Designing a helical minibinder against TEN1

The target was TEN1, a telomere-capping protein from Sordariomycetes fungi. Its site posed a problem of mixed chemistry: leucine, isoleucine and tyrosine side chains lay on β-strands, with charged and polar groups beside them. A binder had to cover the nonpolar surface while leaving those groups with either a partner or access to water.

Target sequence: MSRGPLPTQLCLLSDLLSKSPGAKVRFLGCVTSYSTVSAVLTLKHDFPQGSNVTALVDVSLLLETLKSAETSIGEWVNVIGYVTPAPSGTRTRGTSRNPQNVAIQALLLYSAGPLNVQRYETNFGAD

Starting binder, 81 residues: MTLEELEELRAHPTLENQRRFVRYLRRELARYERQGIGPENRRYDFIFLFLEAWGESDAEERQALFRGAVEQMIAWARRDQ

Structure prediction before any mutation:
């Protein structure tokens, strides 16, 4: 029997495109850039290989607690938050834009610590 | 829980202190709910999401979650002083 509030959806970063705005998500990503001006952390996780999904993670609510290790390029971090609407004016037709970006409002962000990425991927890619 | 107590939990991230922190957050969530505060409130939502993730995590992930969440609670405790 199903009951209770909506759970946080543990998913691959590549699966974020399938989530509706407002969905609660938890995912792992690797930092590829950080903008202190916009407070946006850019995360990628190329799994399955060939995935070209980028999470644009708004960390403005976390600025007092973010550490340099969590914003360093190449660092693996976990994000818990909400999928937010795509920026206004985004087009997929007749432009060079690629709709593989997903906007996330972060409420929790933490270093993966001694993470084995291959083991993490095995849990999702288990056949 | 006081700022000093939160700082003690941060300094000594033992399993016992992680459990103390979780119990504290469960009490805080219940307090919010008695006050009619729900997921539209950022602090409620943070605590709810933390407790959900905690329940679904193994020991290694729990320690990482704990470190992040205790820092946030300390930051809020400082602002409330």

The starting design met the site with its third and fourth helices. Every structure here came from a model, and every effect on binding was predicted by scoring the modelled interface, not measured. Each variant was compared with the parent sequence, meaning the best design up to that point. All mutations were in the binder.

Variant 1. G68→A, in helix 4, was predicted to bind much more tightly. The glycine had made no consistent contact, whereas the alanine lightly brushed target L108, L109 and Y110, and binder F50 came to rest against target L108. Alanine favors a helix more than glycine does, so the methyl group may have steadied helix 4 while filling a little space at the interface. A68 entered the parent sequence.

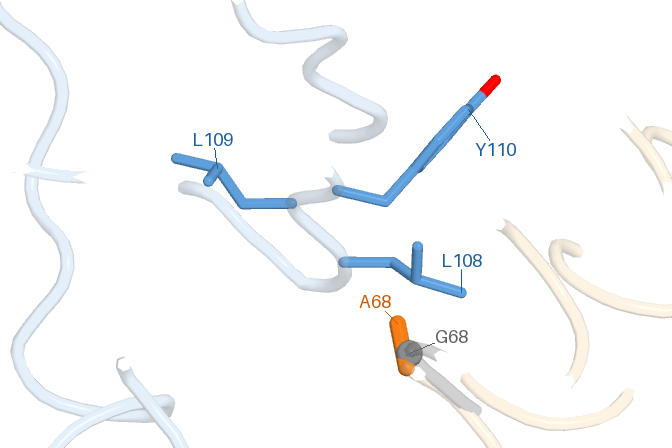
G68→A beside target L108, L109 and Y110, with the old side chain gray, the new one orange and target residues blue. Dashes in these pictures mark polar contacts in a single prediction; the text counts only contacts that most of the models share.

Variant 2. L65→F, also in helix 4, was expected to reduce affinity sharply. The leucine had lain against target Y110, but with phenylalanine the binder could not be placed reliably on the target. A rigid ring may have been too bulky here, although no dependable contacts were available to check that idea. L65 stayed.

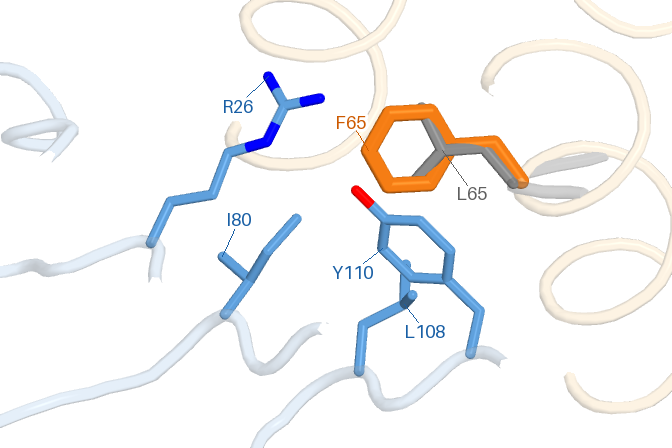
L65→F overlaid on the parent's pose, with target R26, I80, L108 and Y110.

Variant 3. With F46→Y, in helix 3, predicted affinity rose. Both rings sat against target L107 and L108, and the new hydroxyl showed no hydrogen bond to the target. Elsewhere, the backbone of binder A53 lost its hydrogen bond to target R26. The contacts therefore did not explain the gain, but Y46 was carried forward.

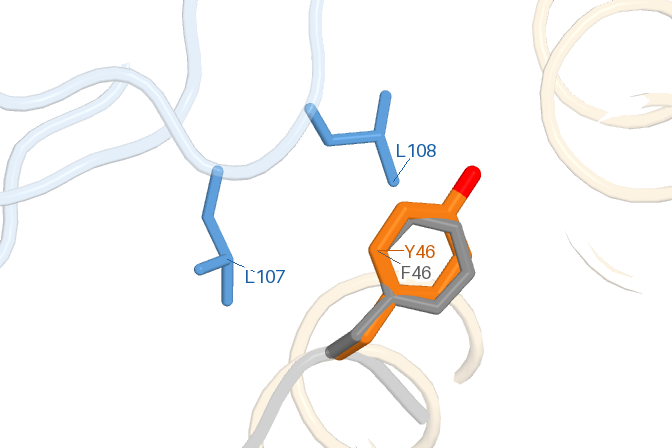
F46→Y with target L107 and L108.

Variant 4. F48→Y, in helix 3, was predicted to be tolerated, with little change in binding. Either ring leaned on P5, in a loop near the target's N terminus. Aromatic faces pair well with proline rings, and the hydroxyl apparently added nothing to that pairing. The parent sequence kept F48.

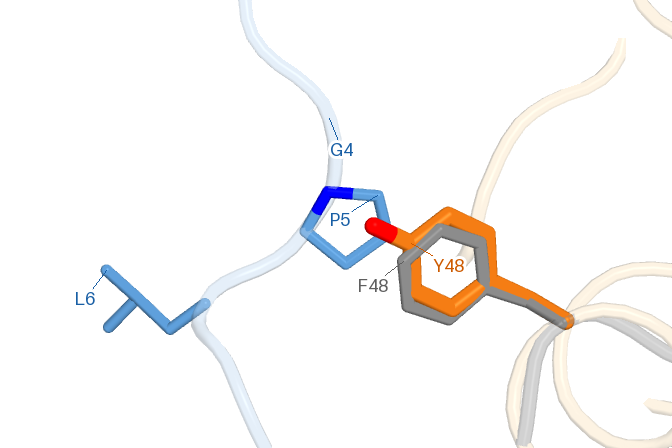
F48→Y with target G4, P5 and L6.

Variant 5. R67→K, in helix 4, left predicted affinity essentially level. Neither side chain touched the target consistently, and both carried a positive charge, so the swap probably changed little that the target could sense. R67 was retained.

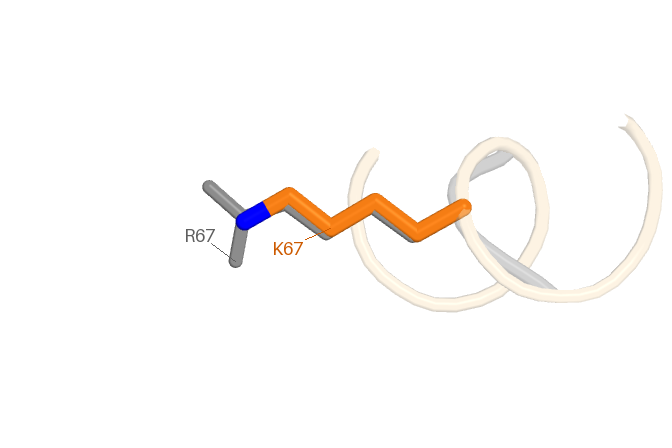
R67→K, with no target residue near enough to be drawn.

Variant 6. A53→D, in helix 3, was predicted to be highly damaging. The alanine had nestled against target R26. The aspartate formed a salt bridge with that arginine, touched target I80 and hydrogen-bonded to target Y110. However, binder E56 lost its own bridge to R26, binder E61 lost its hydrogen bond to Y110, and binder F50 left target L108. The new carboxylate seemed to take partners from its neighbors while crowding a partly nonpolar spot. An attractive new contact has to be weighed against those it displaces, and A53 stayed.

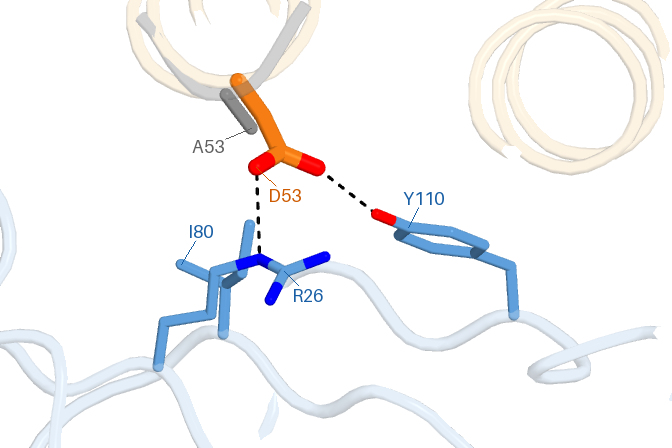
A53→D with target R26, I80 and Y110.

Variant 7. F50→M, in helix 3, was predicted to bind more weakly. Methionine still reached target L108, as phenylalanine had. The difference may have been in the quality of that contact, since a flexible chain offers less flat surface than a ring and costs more to hold still. F50 was kept.

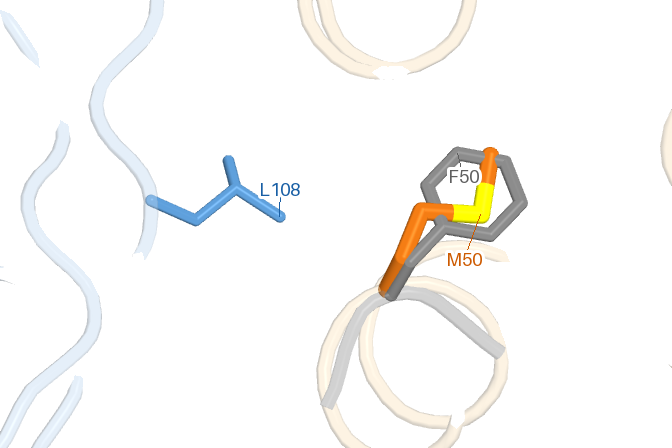
F50→M with target L108.

Variant 8. A53→I made predicted affinity fall steeply. Isoleucine preserved the contact with target R26, but binder F50 again parted from target L108, and binder E52 lost its hydrogen bond to the backbone of target T8. With both a charged and a nonpolar replacement faring badly, size was the likeliest shared cause: anything much larger than alanine may have pushed helix 3 out of place. The parent sequence was unchanged.

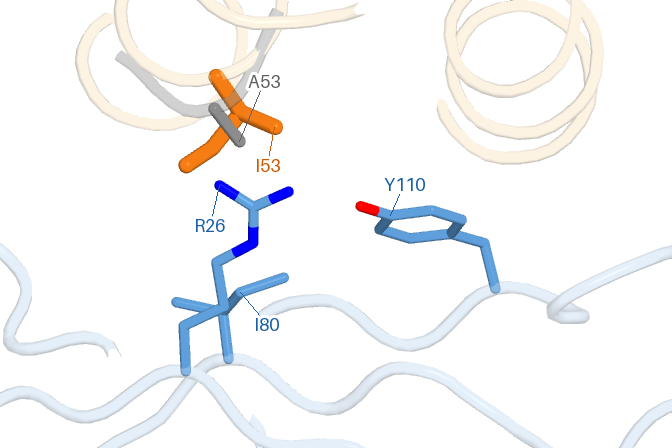
A53→I with target R26, I80 and Y110.

Variant 9. A68→G, which restored the original residue, was predicted to bind far worse. The light contact with target L109 and Y110 gave way to a glancing one with target T65. Binder E61 lost its hold on Y110, and binder L65 lost contact with target L108. New contacts with target P5, L108 and P114 evidently did not compensate. This mirrored the first variant and supported the idea that the methyl group helped seat helix 4, so A68 remained.

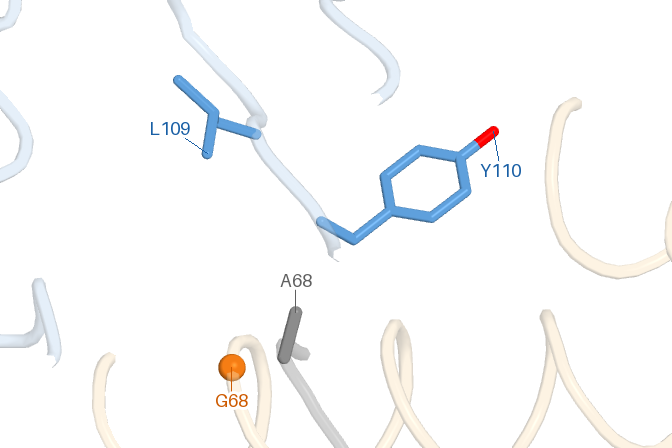
A68→G with target L109 and Y110.

Variant 10. E61→F, in helix 4, was expected to reduce affinity. The glutamate had formed a salt bridge with target R26 and had both hydrogen-bonded to and lain against target Y110. The phenylalanine instead settled among target N78, A112, L115 and Y120, while binder L65 lost target L108. The added nonpolar contact apparently could not repay the lost polar pairing, and E61 was kept.

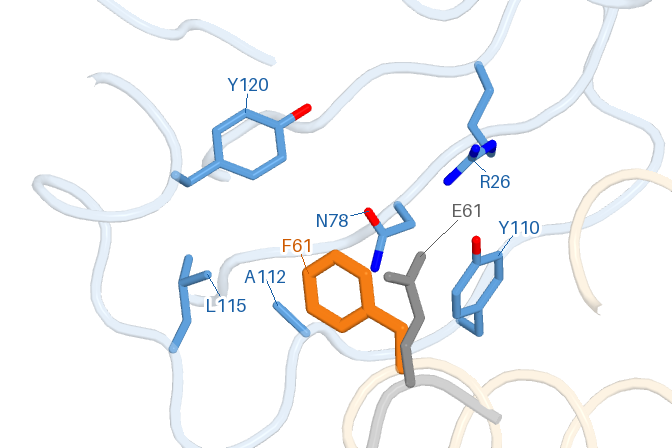
E61→F with target R26, N78, Y110, A112, L115 and Y120.

Variant 11. E61→I was predicted to bind much more weakly. It gave up the same interactions with target R26 and Y110 and only grazed target N78, Y110 and A112. Binder L65 again left target L108, though binder Y44 gained target P5. Isoleucine may have fared worse than phenylalanine because it was too short to find a substitute surface. E61 stayed.

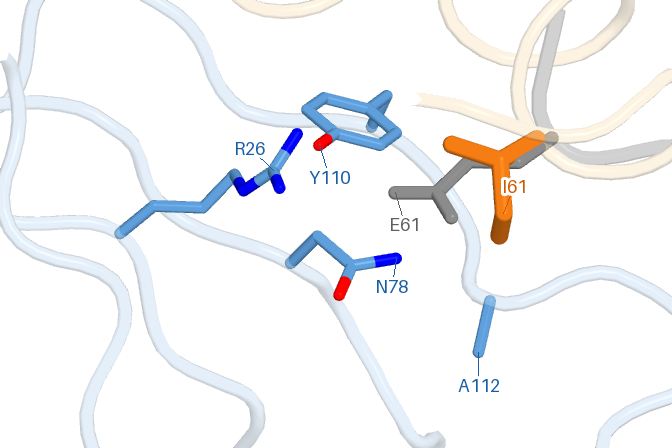
E61→I with target R26, N78, Y110 and A112.

Variant 12. For E56→K, in helix 3, predicted affinity fell a long way. The glutamate's salt bridge with target R26 disappeared, and the lysine merely skimmed R26 and target T8. Farther off, binder R42 lost its hydrogen bond to the backbone of target L61, while binder Y44 and E52 picked up target P5 and P7. Reversing the charge probably turned attraction to the arginine into repulsion and shifted the helix. E56 was retained.

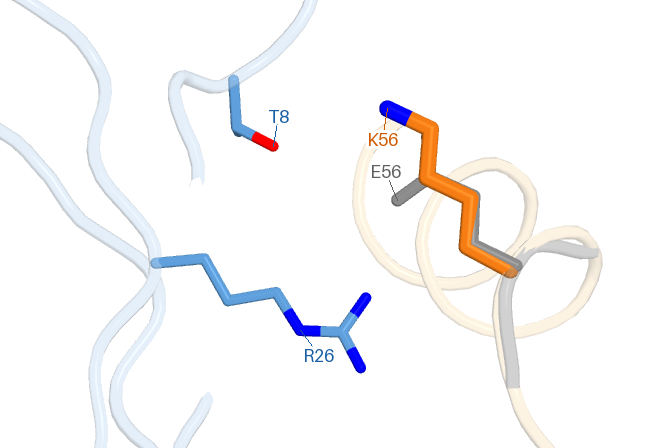
E56→K with target T8 and R26.

Variant 13. A64→Q, in helix 4, was predicted to be advantageous. The alanine had made only faint contact with target Y110 and S111, while the longer glutamine reached G113 in the adjoining target loop. Glycine leaves its backbone exposed for close approach, and with no new hydrogen bond evident, the gain plausibly came from this added surface contact. Q64 joined the parent sequence.

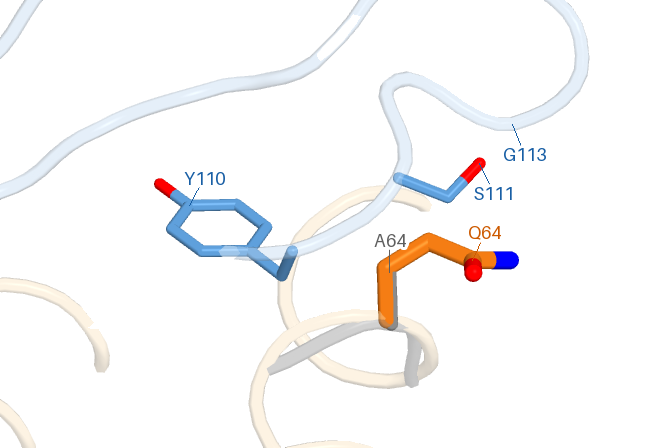
A64→Q with target Y110, S111 and G113.

Variant 14. F50→M, now tried alongside Q64, was again predicted to bind worse. This time the binder adopted a different pose, and the methionine had only a slight contact with target L107 in place of the ring's contact with L108. Together, the two methionine results suggested that the ring secured this part of the interface better. F50 stayed.

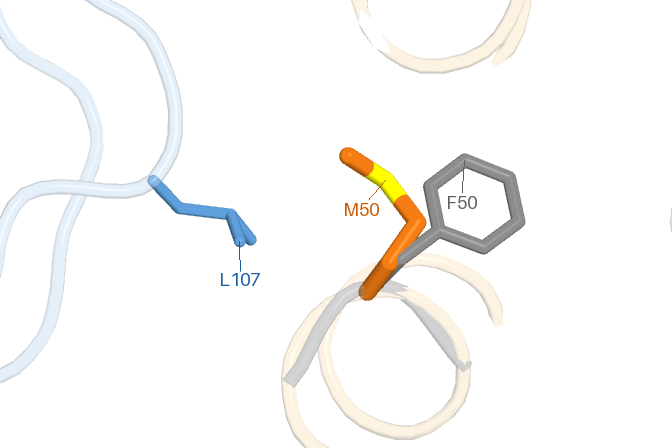
F50→M with target L107, showing the parent binder overlaid on the variant's pose.

Variant 15. F48→Y, repeated in the updated parent sequence, was expected to leave affinity about the same. Tyrosine rested on target P5 just as phenylalanine did, again suggesting that the hydroxyl made no difference. The mutation was not adopted.

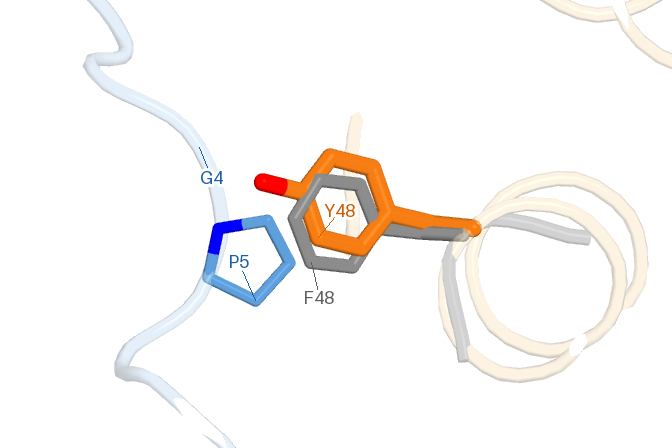
F48→Y with target G4 and P5.

Variant 16. E61→T was predicted to be damaging. In this parent the glutamate no longer bridged to target R26, but it still hydrogen-bonded to target Y110 and lay along it. Threonine scarcely reached the tyrosine, and a new contact between binder R42 and target L107 did not make up the loss. All three replacements at this position had weakened the contact with Y110, suggesting a need for both length and a hydrogen-bond acceptor. E61 was kept.

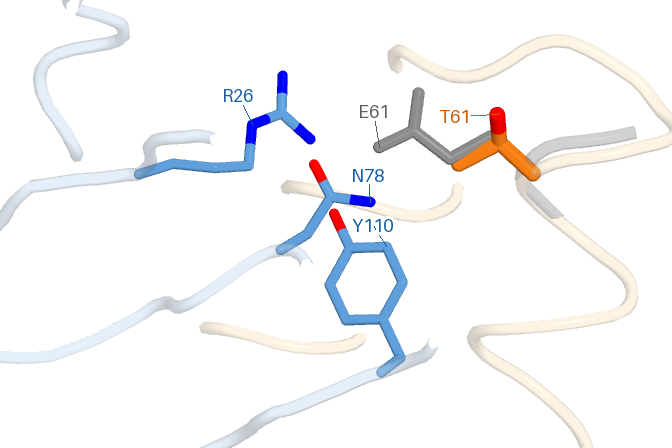
E61→T with target R26, N78 and Y110.

The best design overall was variant 13, which carried F46→Y, A64→Q and G68→A. It was predicted to bind far better than the starting design, and its interface was modelled with confidence.

Final binder: MTLEELEELRAHPTLENQRRFVRYLRRELARYERQGIGPENRRYDYIFLFLEAWGESDAEERQQLFRAAVEQMIAWARRDQ

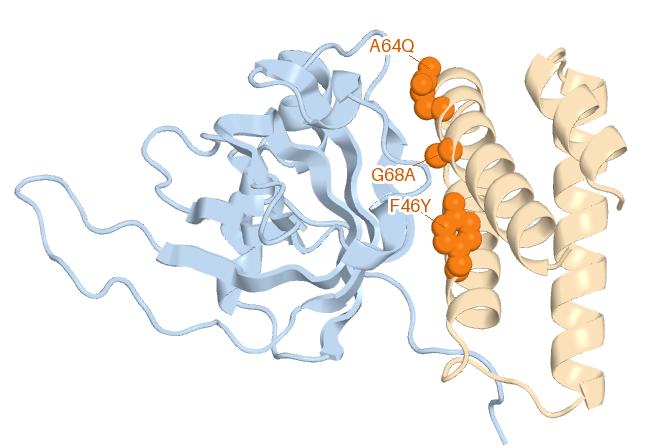
The whole final complex, with the target pale blue, the binder pale orange and the side chains that differ from the start shown as orange spheres.

The predictions favored a binder that covered target I80, L107, L108 and Y110 with closely fitted side chains. On binder helix 3, that meant tyrosine at 46, phenylalanine at 50 and the untested leucine at 49, with either phenylalanine or tyrosine at 48 against target P5. On helix 4, it meant leucine at 65 and alanine at 68 against Y110, with glutamine at 64 reaching target G113.

Around this core, the predictions favored glutamate at binder 56 for target R26, glutamate at 61 for target Y110, and a small alanine at 53. Binder R42, E52, E71 and R79 made further polar contacts with the target's L61 backbone, T8, K67 and E64, respectively, but were never varied. The changes to avoid, by these predictions, were added bulk at 53 or 65, glycine at 68, methionine at 50, a positive charge at 56 and loss of the glutamate at 61.